# Side-chain swaps at the interface of a nanobody with Gp7

## The starting interface

The starting design was a 125-residue nanobody (VHH) that sat against a largely helical face of its target, Gp7, using all three CDR loops. Every structure and outcome described here was computed, and none was measured.

Target sequence: MKGEAWFNVDAERMRRDLYIGTFAPTPRTQLDELAAEYHERCEAYDRLVCTGPIIHGSIMPATAHELRLIGRNARAVLRELAERAAMLGYSSRQLTKAIQENA

Starting nanobody: QVQLVESGGGLVQAGGSLRLSCAASGRTSRIRVMGWFRQAPGKEREFVAAIIWRIGSTYYADSVKGRFTISRDNAKNTVYLQMNSLKPEDTAVYYCAASVFDIEHFIENPEDNYWGQGTQVTVSS

The two are predicted to dock like this:
């Protein structure tokens, strides 16, 4: 049985991390905030441009034009958030995984 | 968080038809796209068809246009692939996939999709 929380590091782990280039665990708050921002921005834009029915709390596009608009927006948001995630040290895969987990 | 279960695969003679089903369960409210990929022995997994979840707009690979039809049943959270005029080159494992991202991401970044376990389709001469 593992007796210790390996991710709750103490001073000994921090000292070792300084020397070998490993990190103290960074809170996932920043990554999780980006993931939530993806869904919030996409949902807000969909409400702005779509005129279709509301299904399970989400407004649907009524036309091919509306569908293209919400798709373009979702791609642009993801691209921007991936750049911001990279500035924080996260890979694009970490971001898309967080977005999936926030679903 | 999302589970996809395929069914309907099997053995069929060239020119025949099959209908595949994929039932989605779990946290499905943010799914934007569902669809199908396939992988033939020794080949890369390739896109087959997609439907924009709940609104019904459809997309097809050129190799299947006019022969395959994707559709949905929102009440059952299920998508279907009707495959007509089957050819031996359609032989593959067919995988259901779903995404919270847009259609371009669904096709170009398959690692970010939810995946079913696959169902074998074999088309004999």
């Amino acid at each position: 049985m593992k007796g210790e929380a390996w991710f709750n590091v103490d001073a000994e782990r921090m000292r070792r991390d300084l020397y070998i280039g490993t990190f103290a665990p960074t809170p996932r708050t920043q990554l999780d905030e980006l993931a939530a921002e993806y869904h919030e921005r996409c949902e807000a834009y969909d409400r702005l441009v779509c005129t279709g029915p509301i299904i399970h709390g989400s407004i649907m596009p009524a036309t091919a034009h509306e569908l293209r608009l919400i798709g373009r927006n979702a791609r642009a948001v993801l691209r921007e958030l991936a750049e911001r995630a990279a500035m924080l040290g996260y890979s694009s895969r970490q971001l898309t995984k967080a977005i999936q987990e926030n679903a | 968080q999302v589970q996809l279960v395929e069914s309907g695969g099997g053995l069929v003679q060239a020119g025949g038809s099959l209908r595949l089903s994929c039932a989605a369960s779990g946290r499905t409210s943010r799914i934007r796209v569902m669809g199908w990929f396939r992988q033939a022995p020794g080949k890369e997994r390739e896109f087959v068809a997609a439907i924009i979840w709940r609104i019904g707009s459809t997309y097809y690979a050129d190799s299947v246009k006019g022969r395959f039809t994707i559709s949905r049943d929102n009440a059952k959270n299920t998508v279907y692939l009707q495959m007509n005029s089957l050819k031996p080159e359609d032989t593959a494992v067919y995988y259901c996939a779903a995404s919270v991202f847009d259609i371009e991401h669904f096709i170009e970044n398959p690692e970010d999709n939810y995946w079913g376990q696959g169902t074998q389709v074999t088309v004999s001469s």

Residues are numbered sequentially along each chain, not by an antibody scheme. In CDR1, Arg30 and Arg32 formed salt bridges with target Glu43 and Asp46, respectively. CDR2 lay along the target from Ile55 to Leu67. In CDR3, Phe101 nestled among target Tyr38, Leu78, Thr96 and Ile99, while Asp102 and Glu104 paired with target Arg75, and Asp112 with target Arg93. Each candidate carried swaps in the binder and was compared with its parent, the best design up to that point.

## CDR2 and the helix bearing target Leu67 and Arg75

The first candidate was R54S+H105P. Binder Arg54 had rested on target Ile55 and Met60 and hydrogen-bonded to His56, while binder His105 had grazed target Leu78 and Thr96. With these swaps made, binding was predicted to be poorer. The candidate could not be placed reliably on the target. Serine may have lacked reach, or proline may have distorted CDR3.

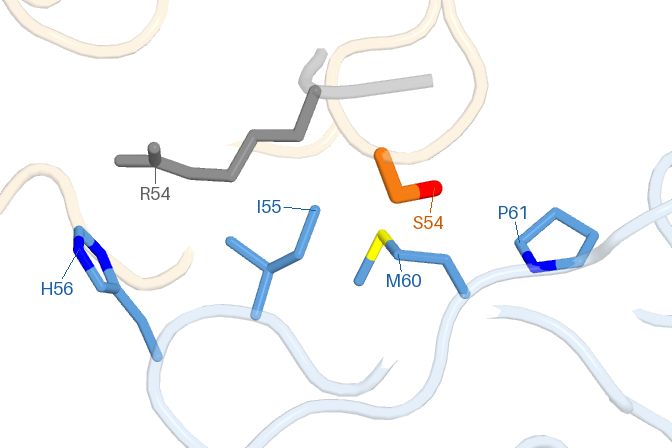
R54S is laid onto the parent's pose near target Ile55, His56, Met60 and Pro61, with the old side chain gray, the new one orange and target residues blue. Dashes in these pictures mark polar contacts in a single prediction; a bond that most other predictions lack is treated as absent in the text.

E104Q replaced a CDR3 glutamate that had formed a salt bridge with target Arg75. Predicted affinity after the swap was improved, and this candidate became the parent. Gln104 still lay against Arg75 and hydrogen-bonded to it, and the backbone of binder Val100 gained a hydrogen bond to target Tyr38. With binder Asp102 already paired to that arginine, a neutral amide may have avoided crowding negative charges together.

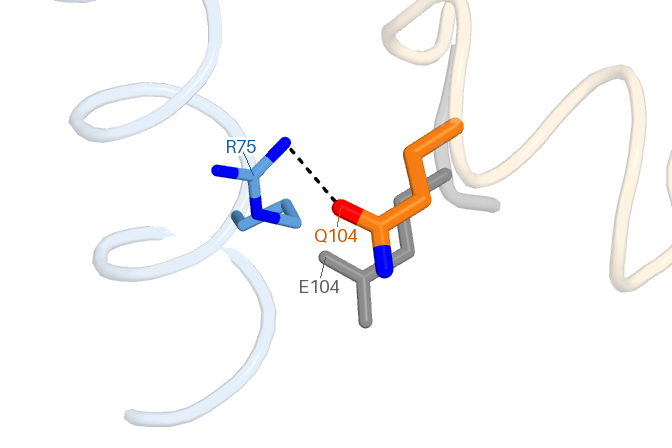
E104Q is shown beside target Arg75.

I55V+F101W shortened binder Ile55, which had touched target Ala62 and Leu67, and enlarged Phe101 in its pocket of target Tyr38, Leu78, Thr96 and Ile99. Compared with the parent, the pair produced far looser modelled binding. No dependable pose emerged. The indole may have been too large for the pocket, although neither swap was tested alone.

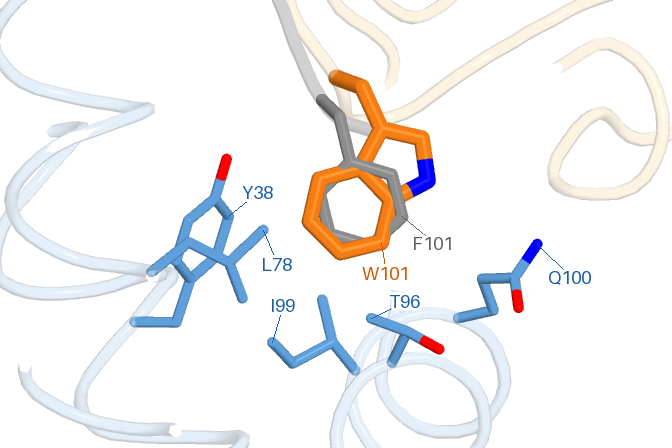
F101W is shown among target Tyr38, Leu78, Thr96, Ile99 and Gln100.

R32Y+I55L altered the arginine paired with target Asp46 and the isoleucine beside target Ala62 and Leu67. For this pair, predicted binding suffered greatly. The pose shifted, with Tyr32 only skimming target Leu67, Ile70 and Gly71, and Leu55 meeting target Ala64 and Leu67. Binder Arg54 took over the bridge to Asp46, while Arg30 lost its hydrogen bond to the backbone of target Asn102. Removing an anchoring charge plausibly unsettled the interface, though the leucine may have contributed.

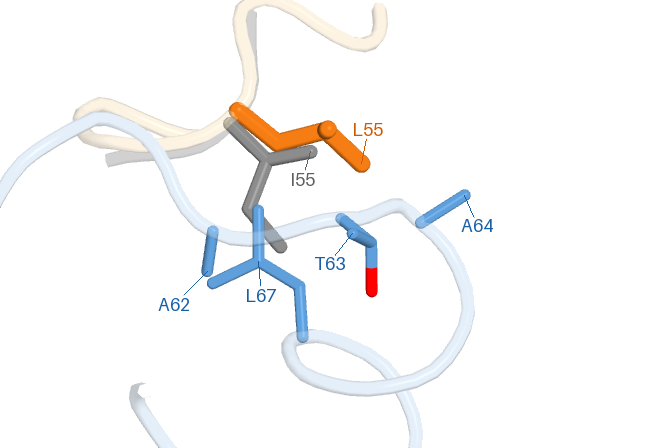
I55L is shown near target Ala62, Thr63, Ala64 and Leu67, with the parent laid onto the new pose.

S57I enlarged a CDR2 serine that had scarcely reached target Leu67. With this swap in place, the parent was expected to remain the better binder. Ile57 did settle against Leu67, so the contacts did not explain the loss.

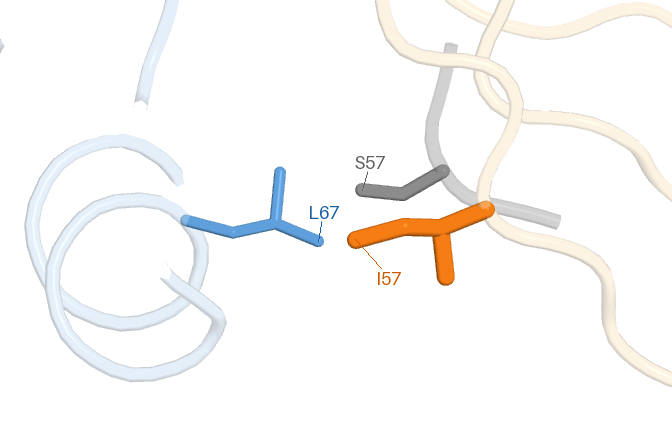
S57I is shown beside target Leu67.

I55A trimmed the binder side chain touching target Ala62 and Leu67 to a methyl group. Once this swap was made, binding was predicted to be better, and it was carried forward with E104Q. Ala55 kept the Leu67 contact, and binder Arg27 came to rest against target Ala103. A smaller residue may have let the nanobody seat more comfortably.

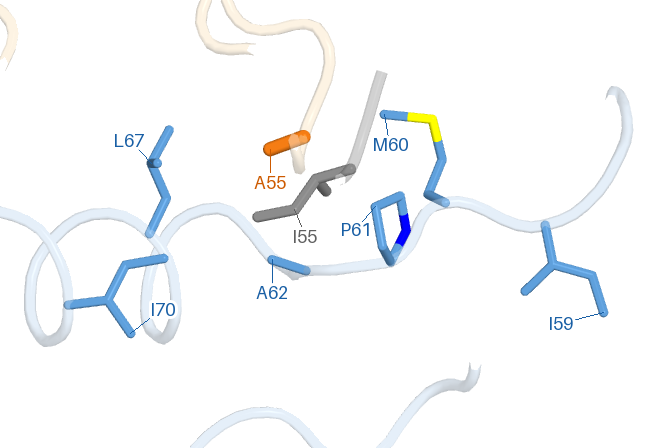
I55A is shown with target Ile59 through Ala62, Leu67 and Ile70.

## Around target His39, Leu78 and the C-terminal end

R30H replaced a CDR1 arginine that had bridged to target Glu43, hydrogen-bonded to the Asn102 backbone and lain against His39 and Ala103. Computed affinity after the swap was sharply reduced. His30 retained the packing but neither polar link, probably because histidine is shorter and mostly uncharged.

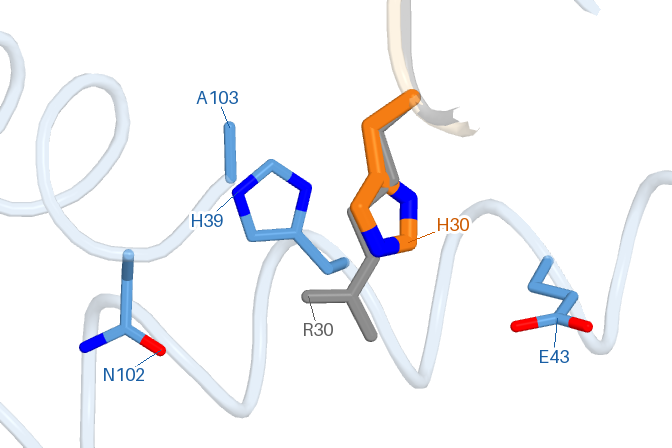
R30H is shown with target His39, Glu43, Asn102 and Ala103.

Y114F removed the hydroxyl from a CDR3 tyrosine that had leaned on target Gln100 and hydrogen-bonded to its backbone. Relative to the parent, it gave looser predicted binding. The ring still touched Gln100, which pointed to the missing hydrogen bond as the likely cost.

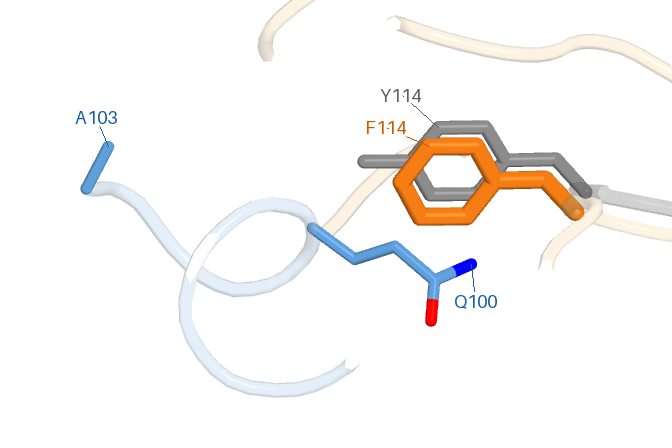
Y114F is shown near target Gln100 and Ala103.

R30H+I52P combined the histidine swap at the arginine linking target Glu43 and Asn102 with a change to binder Ile52, which had touched target Leu67. Here modelled binding suffered. His30 again kept only the packing against target His39 and Ala103, and Pro52 made no lasting contact. The contacts did not show why the loss was smaller than with R30H alone.

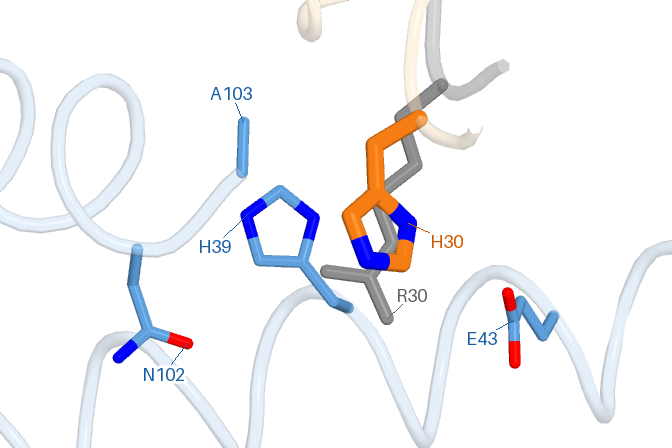
The R30H swap of R30H+I52P is shown with target His39, Glu43, Asn102 and Ala103.

V100T introduced a hydroxyl where binder Val100 had touched target His39 and made a backbone hydrogen bond to target Tyr38. With the swap in place, the parent was predicted to be much the better binder. Thr100 stayed against His39 but lost the hydrogen bond. Since the two residues are similar in shape, the site probably preferred a nonpolar surface.

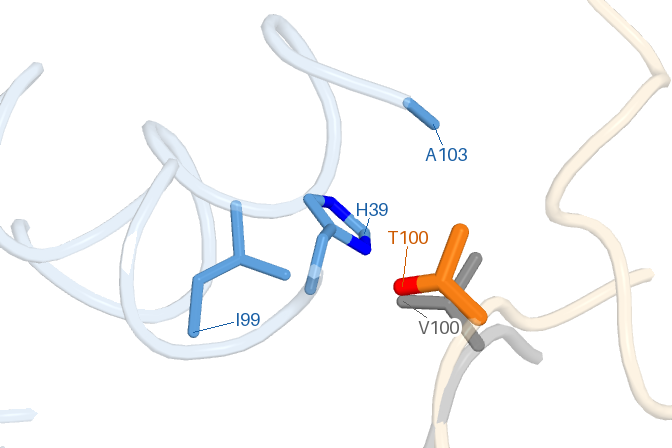
V100T is shown with target His39, Ile99 and Ala103.

R30H+H105M changed the partner of target Glu43 and Asn102 together with binder His105, which in this parent lay against target Leu78. With both swaps made, binding was expected to be far poorer. His30 again lacked the polar links, and Met105 kept the Leu78 contact. Binder Glu111 gained packing with target Arg93, while Gln104 lost its packing with target Arg75. R30H alone had caused a large loss, leaving methionine's effect unclear.

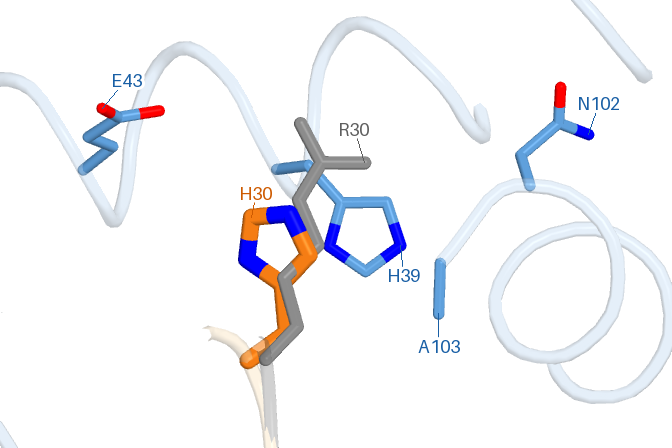
The R30H swap of R30H+H105M is shown with target His39, Glu43, Asn102 and Ala103.

H105Y put a larger ring in place of the histidine touching target Leu78. Predicted affinity afterwards was greatly reduced. Tyr105 still met Leu78, but binder Glu111 lost a backbone hydrogen bond to target Arg93, and Asp112 lost its packing with target Thr96. The added bulk may have displaced that stretch of CDR3.

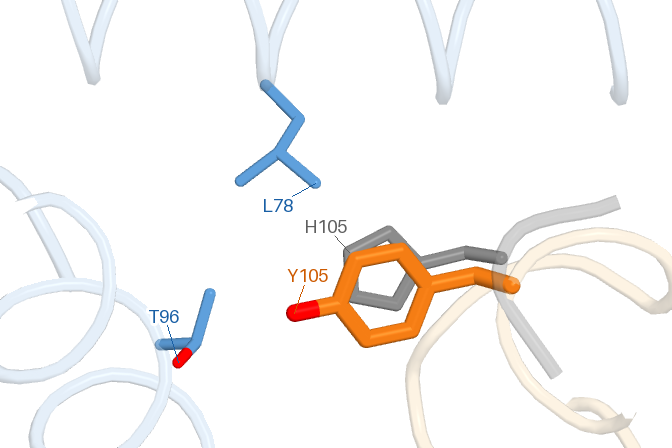
H105Y is shown with target Leu78 and Thr96.

## Across the face, from target Asp46 to Gln100

S57I+V100F enlarged both the serine that had brushed target Leu67 and the valine that had engaged target Tyr38 and His39. With these swaps in place, the parent was predicted to be outperformed, and both were carried forward. Ile57 touched target Leu67 and Arg68. Phe100 kept the valine's contacts and also reached target Gln100 and Ala103. Binder Arg54 and Asp102 gained packing with target Asp46 and Gly71, respectively, although Arg27 left target Ala103 and Tyr114 lost its hydrogen bond to target Gln100. Broader packing apparently outweighed those losses. S57I had been unfavorable in an earlier parent, but V100F was never tested alone, so the gain belonged to the pair.

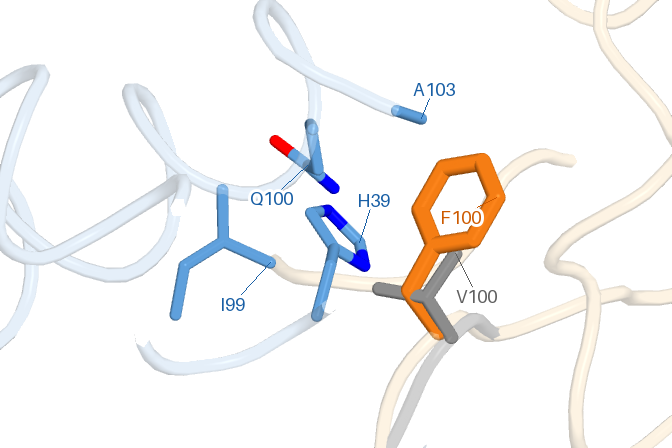
V100F is shown with target His39, Ile99, Gln100 and Ala103.

R30Q put a neutral amide in place of the arginine spanning target His39, Glu43, Asn102 and Ala103. With this swap made, computed binding was poorer. Gln30 hydrogen-bonded to His39 and still touched Ala103, but this seemingly could not replace the links to Glu43 and Asn102.

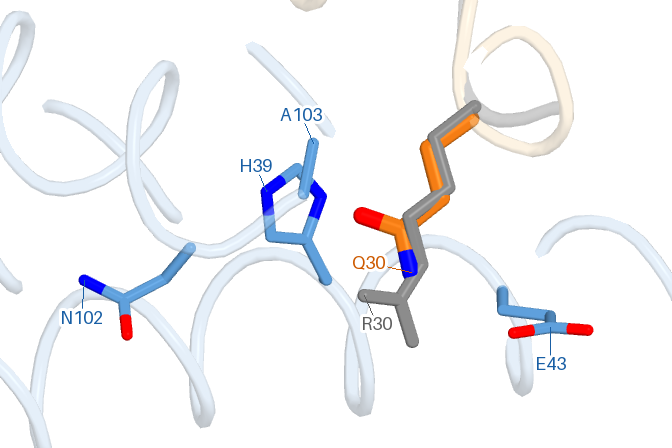
R30Q is shown with target His39, Glu43, Asn102 and Ala103.

R54L+Y114L replaced binder Arg54, by then lying against target Asp46 and Cys50, and Tyr114, which rested on target Gln100. Modelled affinity after the pair was reduced. Leu54 met target Ile55 and Met60 instead, and Leu114 stayed on Gln100. Binder Ala55 lost contact with target Leu67, as did Ile57 with target Arg68, suggesting that CDR2 had been drawn out of place, though either swap could have been responsible.

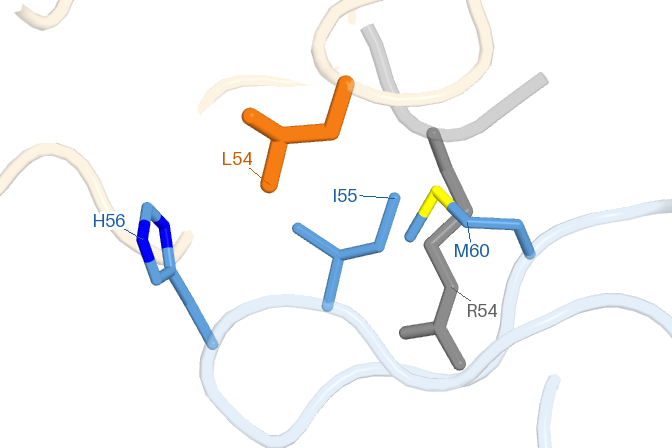
R54L is shown near target Ile55, His56 and Met60, with the parent laid onto the new pose.

D112N+Y114S neutralized an aspartate that had bridged to target Arg93 and hydrogen-bonded to Thr96 and Gln100, and removed the ring resting on Gln100. Against the parent, the pair produced far looser predicted binding. Asn112 kept only the Thr96 contacts, Ser114 hydrogen-bonded to Gln100, and binder Glu111 lost its backbone bond to Arg93. Releasing Arg93 was a likely cause, but could not be separated from the loss of the ring.

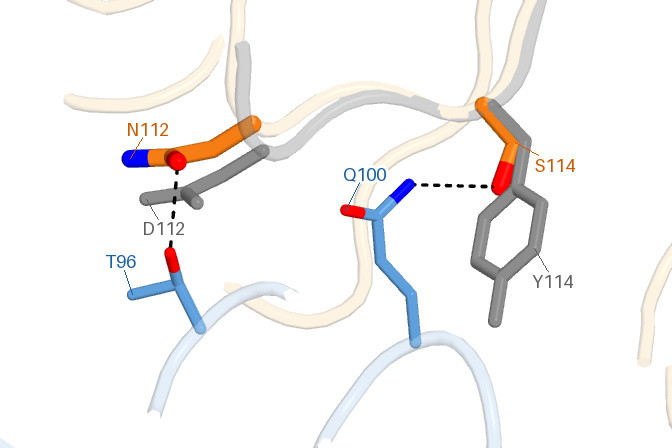
D112N+Y114S is shown near target Thr96 and Gln100, with the parent laid onto the new pose.

## The interface as a whole

The best design carried I55A+S57I+V100F+E104Q and was predicted to bind far better than the starting nanobody, with a confidently modelled interface.

Final nanobody: QVQLVESGGGLVQAGGSLRLSCAASGRTSRIRVMGWFRQAPGKEREFVAAIIWRAGITYYADSVKGRFTISRDNAKNTVYLQMNSLKPEDTAVYYCAASFFDIQHFIENPEDNYWGQGTQVTVSS

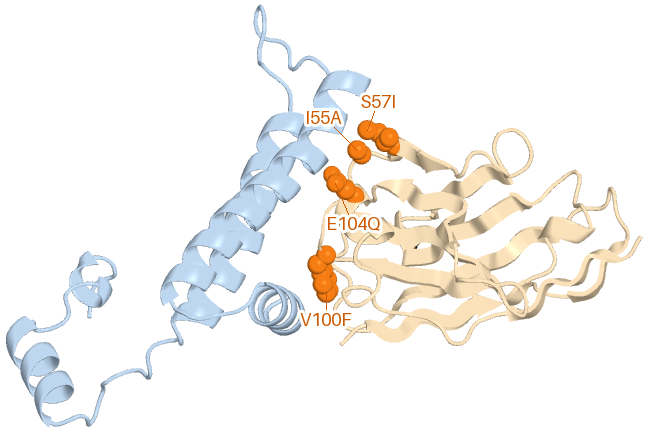
The final complex is shown with Gp7 pale blue, the nanobody pale orange and the side chains that differ from the start as orange spheres.

The predictions favored a binder with a nonpolar center flanked by complementary charges. Phe100 and Phe101 covered the target surface around Tyr38, His39, Leu78 and Ile99. Arg30 and Arg32 met target Glu43 and Asp46, while Asp102 and Asp112 met target Arg75 and Arg93. Of these charges, only Arg30 was tested in isolation. Neutral glutamine was preferred at binder position 104 and a small alanine at 55, whereas Ile57 was favored only in the design that also gained Phe100.

The predictions argued against shorter, neutral residues at binder position 30, threonine at 100, tyrosine at 105, and removing the Tyr114 hydroxyl while it held a hydrogen bond. Paired swaps gave less direct warnings against replacing Arg32, Arg54 or Asp112, enlarging Phe101, or placing proline in the contacting loops.